The target is a nucleotidyltransferase family protein from Brachybacterium.

Target sequence: MDAEVVTHQPTVTLQDVRAAAPRIRSVVKKHRGTGRVLVFGSVARGTTSRASDVDLLVEFESAASYFDLIAAQLELSDELGVPVDVMSLGARGRAADHARAQAVALT

Starting nanobody, numbered sequentially along the chain: EVQLVESGGGLVQTGGSLRLSCTASGSIRIIVAAGWYRQVPGTQYELVAGILPGGEIKYEDSVKGRFTISRDNAKNTLYLQMNSLKPEDTGMYYCAGALDDDDYVSWGQGTQVTVSS

Computed backbone of the complex, before any changes:
Amino acid sequence: MDAEVVTHQPTVTLQDVRAAAPRIRSVVKKHRGTGRVLVFGSVARGTTSRASDVDLLVEFESAASYFDLIAAQLELSDELGVPVDVMSLGARGRAADHARAQAVALT
Amino acid sequence: EVQLVESGGGLVQTGGSLRLSCTASGSIRIIVAAGWYRQVPGTQYELVAGILPGGEIKYEDSVKGRFTISRDNAKNTLYLQMNSLKPEDTGMYYCAGALDDDDYVSWGQGTQVTVSS
């Protein structure tokens, strides 16, 4: 699976991710997401270093499984042309707590 | 840093069989759910077969009875036995797994399966 950068070189910004919000929500909803998405990580912080990943917190329906998360991550990476990491908004643990604390709304 | 490597794809005639393998390498972590996904040209990614943490196995309806997912923990390998292959099974097949409670996903580069009539 090849990732292609479809818009901005050399970095992906929060503005780039927000411009893709309709596409992101469409993919997420296909995979039992509710449509609520937050951005975290270097893109959310506006870090000047080259960002190669887009980190998203996604709210999933109660009937969703890990397989929905995996499918969403695969499709989003393909759709955006860059690596996308998906974390469940309801996940437990230190990494999830940290992500939620720094996250900003997609829109 | 788990790396998943798929193999076993290729060109086969309708009615034939292939066995896909997916071997994890690098640092070993607990894989809580693992499965095979495919992207048929012009379509979205779909789960073909998966194993949930409790051992429940799921198959996409069109492959039930023809495909069998299995796992060999001693070899850290996930398999997909594909029998009675059809042209509609043509696509790029990916092995993917969710690692323990980190909610991160690992997957490989994919292996091409082409079924000719």

Nothing here is measured in a lab: the structures are predictions, and each mutation's effect is judged from the computed interface.

The first candidate is A34W+G50N, and predicted binding is reduced. In the starting nanobody, A34 in CDR1 and G50 in CDR2 each graze the target's F67. With the larger side chains, the nanobody can no longer be placed on the target with confidence. Crowding near F67 is plausible, though either mutation could be responsible. The starting design remains the current lead.

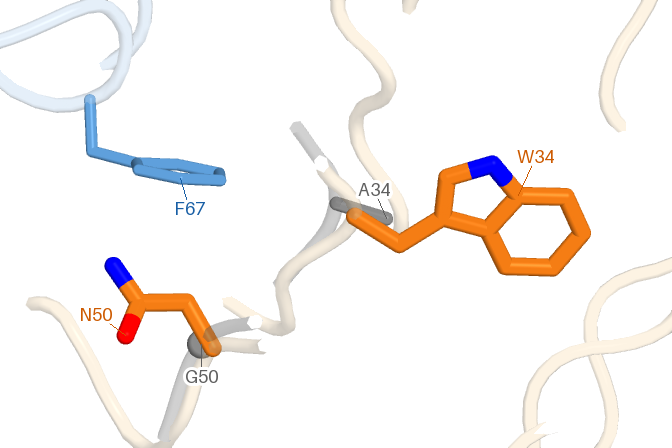
G50N and A34W near the target's F67, with old side chains in gray, new ones in orange and target residues in blue. Dashes in these pictures mark polar contacts in a single prediction; the text follows the consensus of the predictions, so the two can differ.

Next comes A33Y+G35L, both in CDR1, and the modelled interface deteriorates. A33 originally rests against the target's Y66, while G35 lightly touches its F67. The variant has no reliable binding pose, so its contacts cannot be read. These two small residues may leave room for the target's rings that tyrosine and leucine would occupy. Neither mutation is kept.

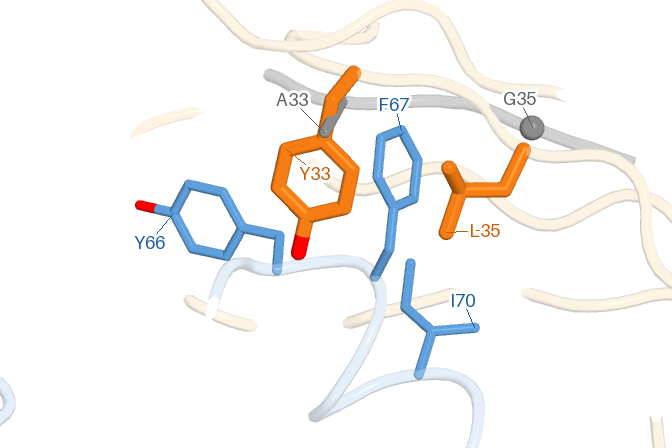
A33Y+G35L laid onto the earlier design's pose, beside target residues Y66, F67 and I70.

With P53K+A98L, predicted binding is improved. Position 53 in CDR2 makes no consistent target contact as either proline or lysine. Position 98 in CDR3 sits against the target's Y66 before and after, but leucine offers that ring more hydrophobic surface than alanine does. This makes A98L the likelier contributor, although it is not tested alone. The nanobody's framework residue Y37 loses its packing against the target's F67, yet the pair becomes the current lead.

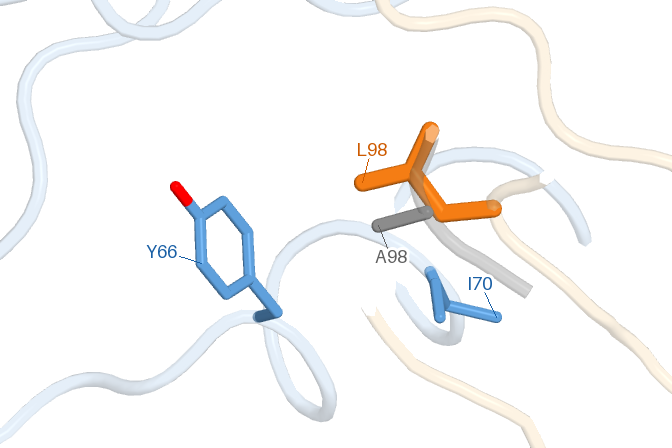
A98L with the target's Y66 and I70.

G50Q, on its own, is disfavored by the calculation. Glutamine puts a long polar side chain where the CDR2 glycine just brushes the target's F67, and the prediction no longer settles on a bound arrangement. Here the loss belongs to a single mutation, suggesting that position 50 has little spare room or needs glycine's backbone freedom. G50 stays.

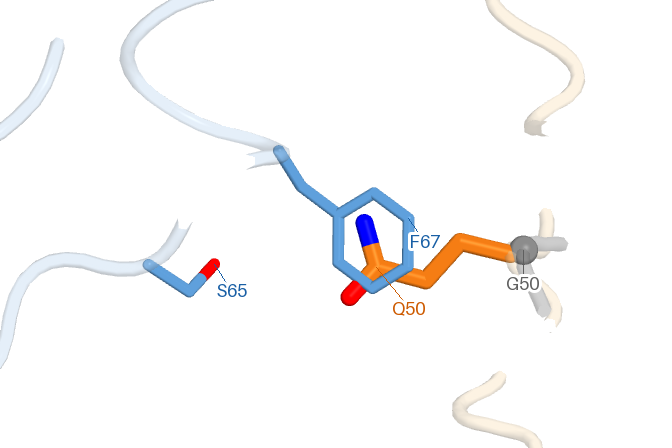
G50Q superimposed on the earlier design's pose, with target residues S65 and F67.

D103L in CDR3 is expected to enhance affinity. The aspartate makes only glancing contact with the target's V86 and M87, and the leucine makes similarly light contact with its Y66, V86 and A91. Those neighbors are largely nonpolar, so trading a charge that prefers water for a hydrocarbon side chain probably suits the patch, even without tight packing. L103 joins the current lead.

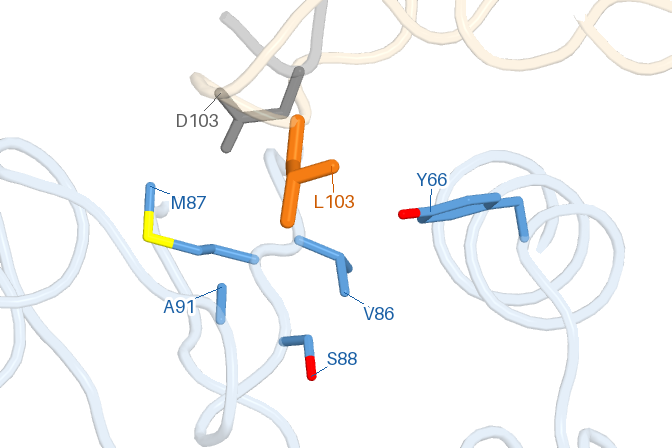
D103L among the target's Y66, V86, M87, S88 and A91.

For A33P+D101S, predicted binding is much weaker. In the current lead, A33 lies against both Y66 and F67 of the target, whereas D101 in CDR3 has no stable contact. The variant cannot be positioned reliably. Proline restricts the backbone and removes an amide hydrogen, so it may distort CDR1 where it meets the two rings, though an indirect effect of D101S is possible too. Both are dropped.

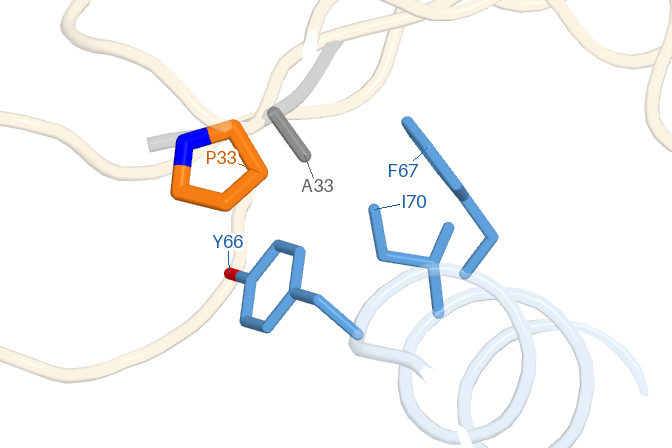
A33P beside target residues Y66, F67 and I70.

A33G+L52Y+L103I+Y104K changes all three CDRs, and predicted binding is reduced. G33 only skims the target's F67 and I70, where alanine nestled against Y66 and F67. Y52 keeps leucine's contact with F67, but the nanobody's K58 loses its own. I103 is left with a faint touch on the target's M87, and K104 hardly reaches the target's D85, which tyrosine leaned on, despite their opposite charges. The loss may reflect thinner packing at several places, and the current lead is unchanged.

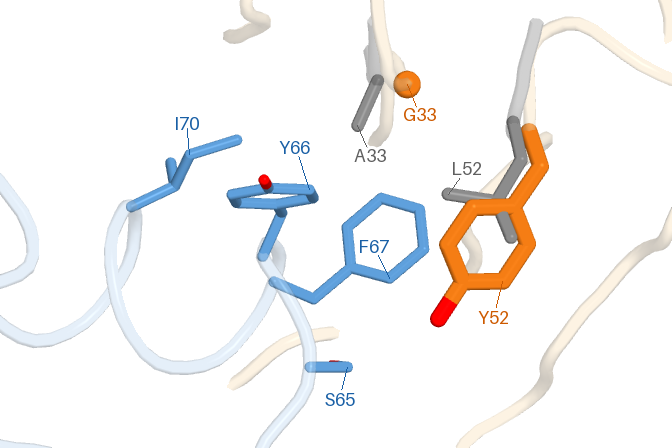
L52Y and A33G with the target's S65, Y66, F67 and I70.

The calculation strongly disfavors the following candidate, G50Y+Y104N, which is discarded. It places a bulky ring at position 50, next to the target's F67, and removes the CDR3 ring that rests on the target's D85. No dependable pose emerges. The result fits the idea that space at position 50 is tight, but the shorter asparagine at 104 may add to the damage.

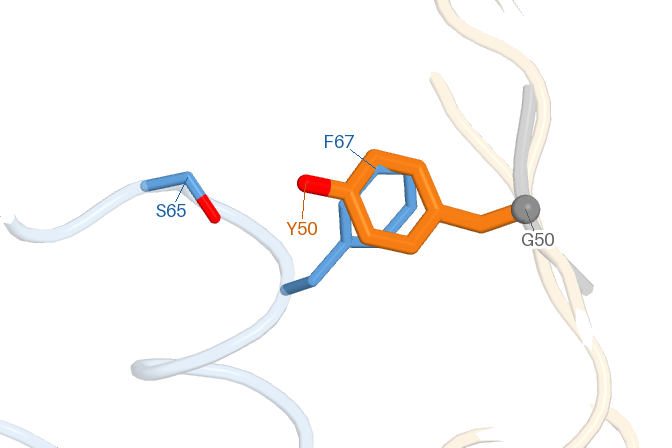
G50Y overlaid on the earlier design's pose, near target residues S65 and F67.

L52M+Y104F leaves predicted binding essentially unchanged. The flexible methionine in CDR2 reaches the target's Y66 as well as F67, which leucine already contacted. Meanwhile, removing the hydroxyl from Y104 ends its steady contact with the target's D85. A gain and a loss might cancel, or neither may matter much. The pair is not carried forward.

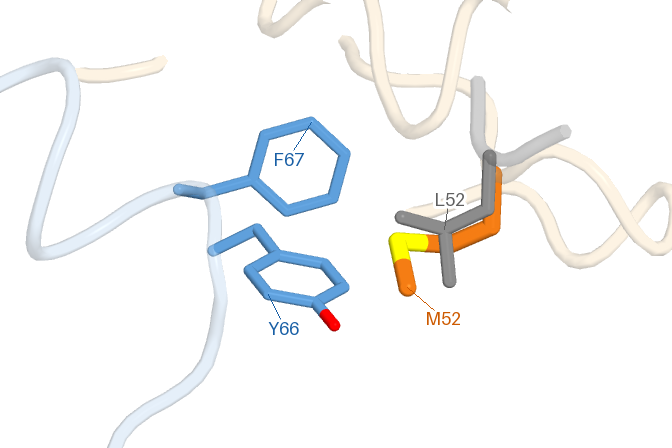
L52M alongside the target's Y66 and F67.

With G50Q+L98I, the modelled interface deteriorates sharply. L98 in the current lead fits against the target's Y66 and I70, and G50 lies at the edge of F67, but the variant's placement is too uncertain to assign contacts. G50Q is already disfavored alone, which makes it the main suspect. Whether isoleucine's branching closer to the backbone adds a cost is unclear from this pair, which is set aside.

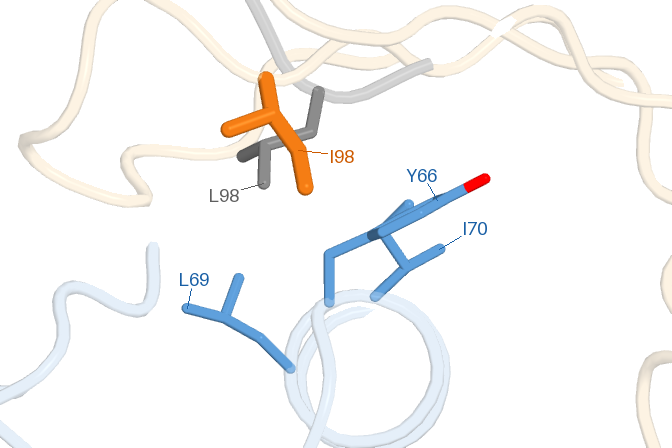
L98I with target residues Y66, L69 and I70.

I51L in CDR2 makes no appreciable difference to predicted binding. Both residues have only marginal contact with the target's F67. They share the same size and hydrophobic character, so the swap probably changes little that the target can sense. The current lead keeps I51.

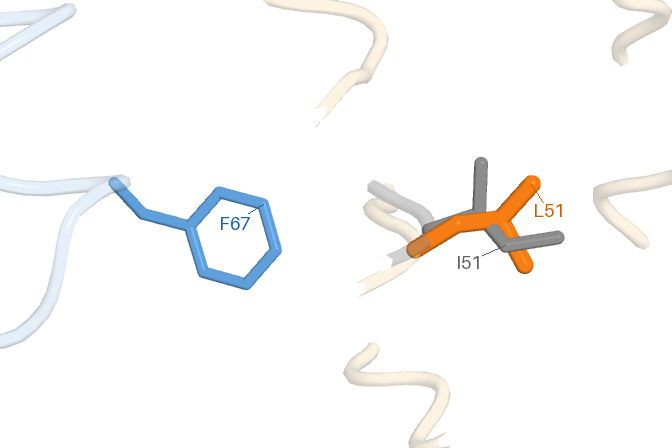
I51L near the target's F67.

A33T+G50E+L98T+L103F is expected to reduce affinity greatly. The original residues cover the target's Y66, F67 and I70 and reach toward V86 and A91, while their replacements give no trustworthy pose. Glutamate adds bulk and charge at position 50, the threonines bring hydroxyls to nonpolar contacts, and phenylalanine enlarges position 103. Any of these could contribute, and none is retained.

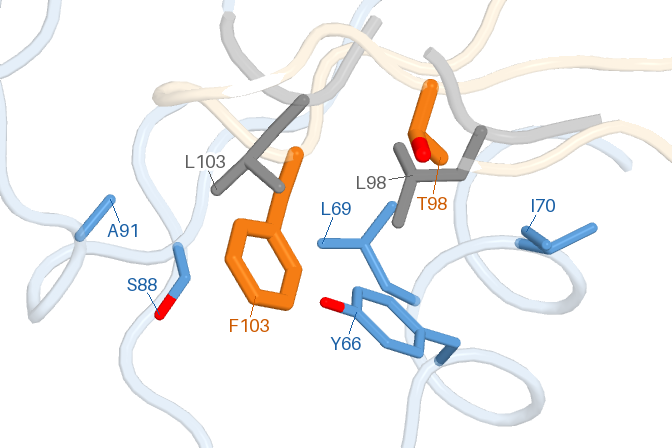
L103F and L98T with the target's Y66, L69, I70, S88 and A91.

The CDR1 pair I31F+A34I makes predicted binding stronger. The contacts do not explain why: position 31 has no persistent target contact in either form, position 34 still only grazes the target's F67, and the nanobody's Y104 loosens its contact with the target's D85. The larger side chains might help shape the nanobody itself, but that is conjecture. Both enter the current lead.

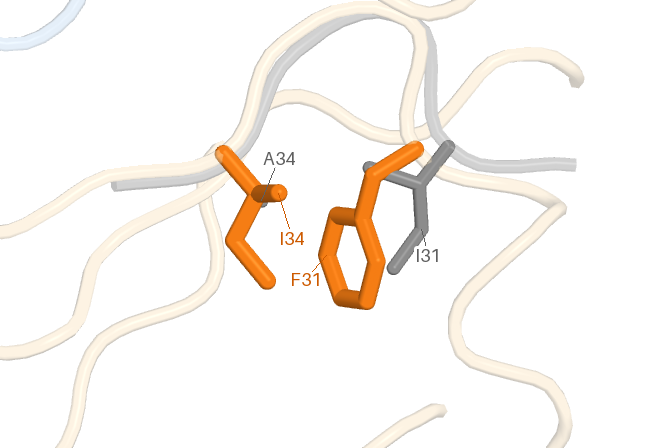
A34I and I31F, with no target residue close enough to be drawn.

With V32L+L52E+L99S+Y104L, the modelled interface improves. L32 in CDR1 lies against the target's Y66, as valine did, and E52 in CDR2 preserves the contact with its F67. In CDR3, position 99 still has no steady partner and position 104 still just brushes the target's D85. Leucine may cover Y66 more fully, and glutamate could lay its methylene groups on F67 with its charge toward water. With the same partners throughout, however, the contacts single out no cause. All four mutations are carried forward.

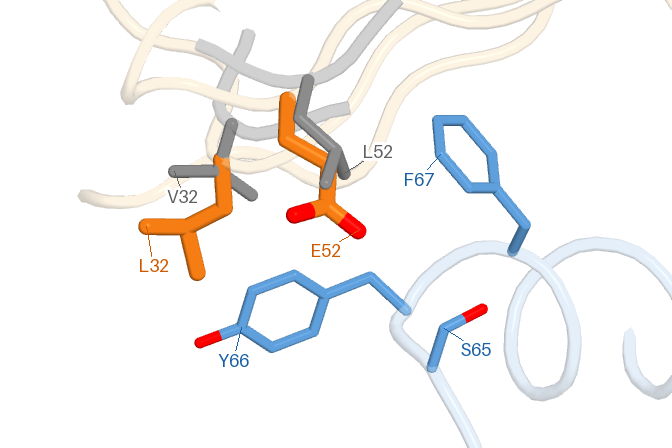
L52E and V32L beside target residues S65, Y66 and F67.

L32D+G50L gives far weaker predicted binding. Aspartate replaces the hydrophobic side chain on the target's Y66 with a short, charged one, and leucine adds bulk beside its F67. The complex is no longer predicted with confidence. Burying a carboxylate would be costly, but every candidate that replaces G50 has lost its pose, so L32D cannot be assigned the blame. The current lead stands.

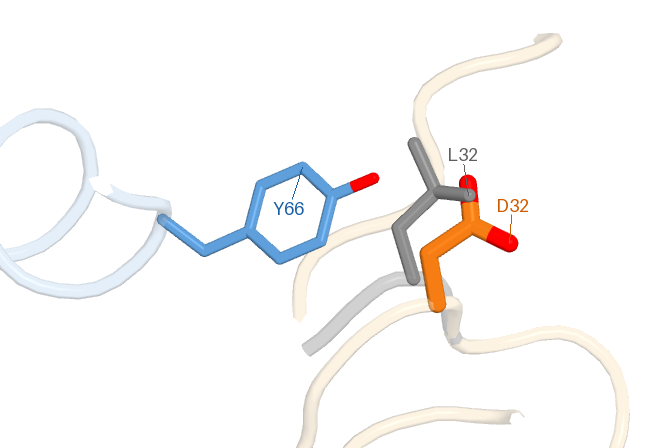
L32D next to the target's Y66.

After I34L+L98I, predicted binding is about the same. L34 touches the target's F67 as lightly as isoleucine did, and I98 maintains the packing against its Y66 and I70, although the nanobody's A33 loses its hold on Y66. Both positions seem to accept either isomer, which strengthens the suspicion that G50Q drives the earlier G50Q+L98I result. These mutations are not adopted.

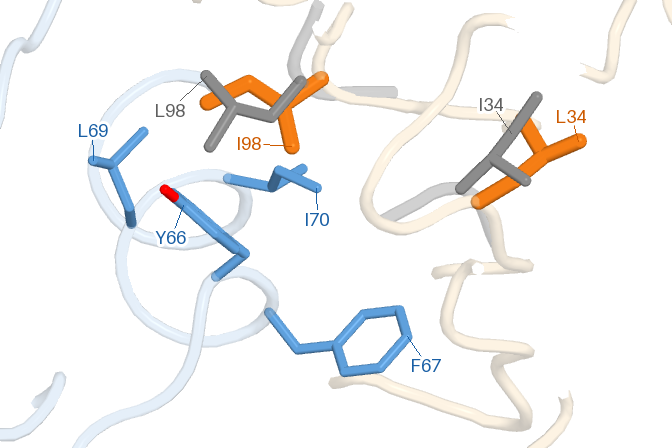
L98I and I34L with the target's Y66, F67, L69 and I70.

The best design overall is therefore I31F+V32L+A34I+L52E+P53K+A98L+L99S+D103L+Y104L. Its predicted binding is much stronger than that of the starting nanobody, and its interface is modelled with moderate confidence.

Final sequence: EVQLVESGGGLVQTGGSLRLSCTASGSIRIFLAIGWYRQVPGTQYELVAGIEKGGEIKYEDSVKGRFTISRDNAKNTLYLQMNSLKPEDTGMYYCAGLSDDDLLVSWGQGTQVTVSS

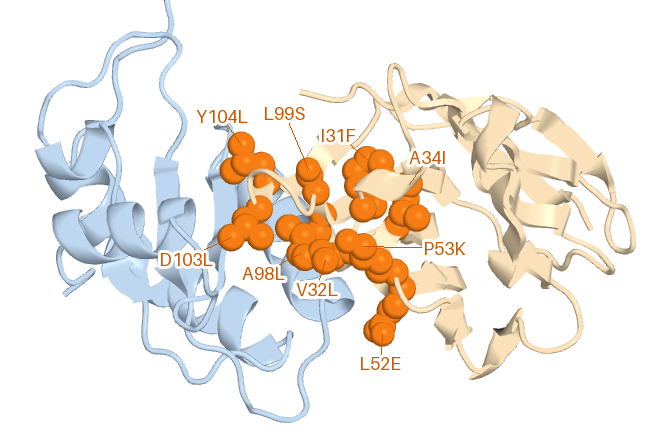
The whole final complex, with the target in pale blue, the nanobody in pale orange and side chains that differ from the start as orange spheres.

The predictions favor a binder that covers the target's helical surface from Y66 to D78, especially the rings of Y66 and F67. The nanobody's L32, A33 and L98 meet Y66, while its A33, Y37, L47, E52 and K58 surround F67. Aliphatic side chains suit positions 32, 34 and 98, with leucine and isoleucine apparently interchangeable at the latter two. Position 52 seems more permissive, reaching F67 with either a hydrophobic or a charged side chain. At 103, leucine is preferred to aspartate, the one gain traced to a single mutation, and in the best design it sits against the target's M87.

Further along the helix, much of the modelled interface comes from the nanobody's framework. Y37 hydrogen bonds to the backbone of the target's F67 and contacts its I70, A71 and L74. The nanobody's Y45, A96 and W107 also gather around L74, its V105 lies against the target's I70 and Q73, and its Q39 and Y45 hydrogen bond to the target's D78. These positions are never varied, so the case for keeping their nonpolar surfaces and hydrogen bond donors rests on the predicted structure alone.

The clearest thing to avoid is a larger residue at position 50, where every replacement tried appears in a disfavored candidate, though only glutamine is tested alone. Changes to A33 or G35, a charge at 32 and a polar residue at 98 also deserve caution, with the caveat that each comes only in combination. Overall, the predictions favor small residues at 33, 35 and 50, next to the target's two aromatic rings, and medium-sized hydrophobic side chains around them.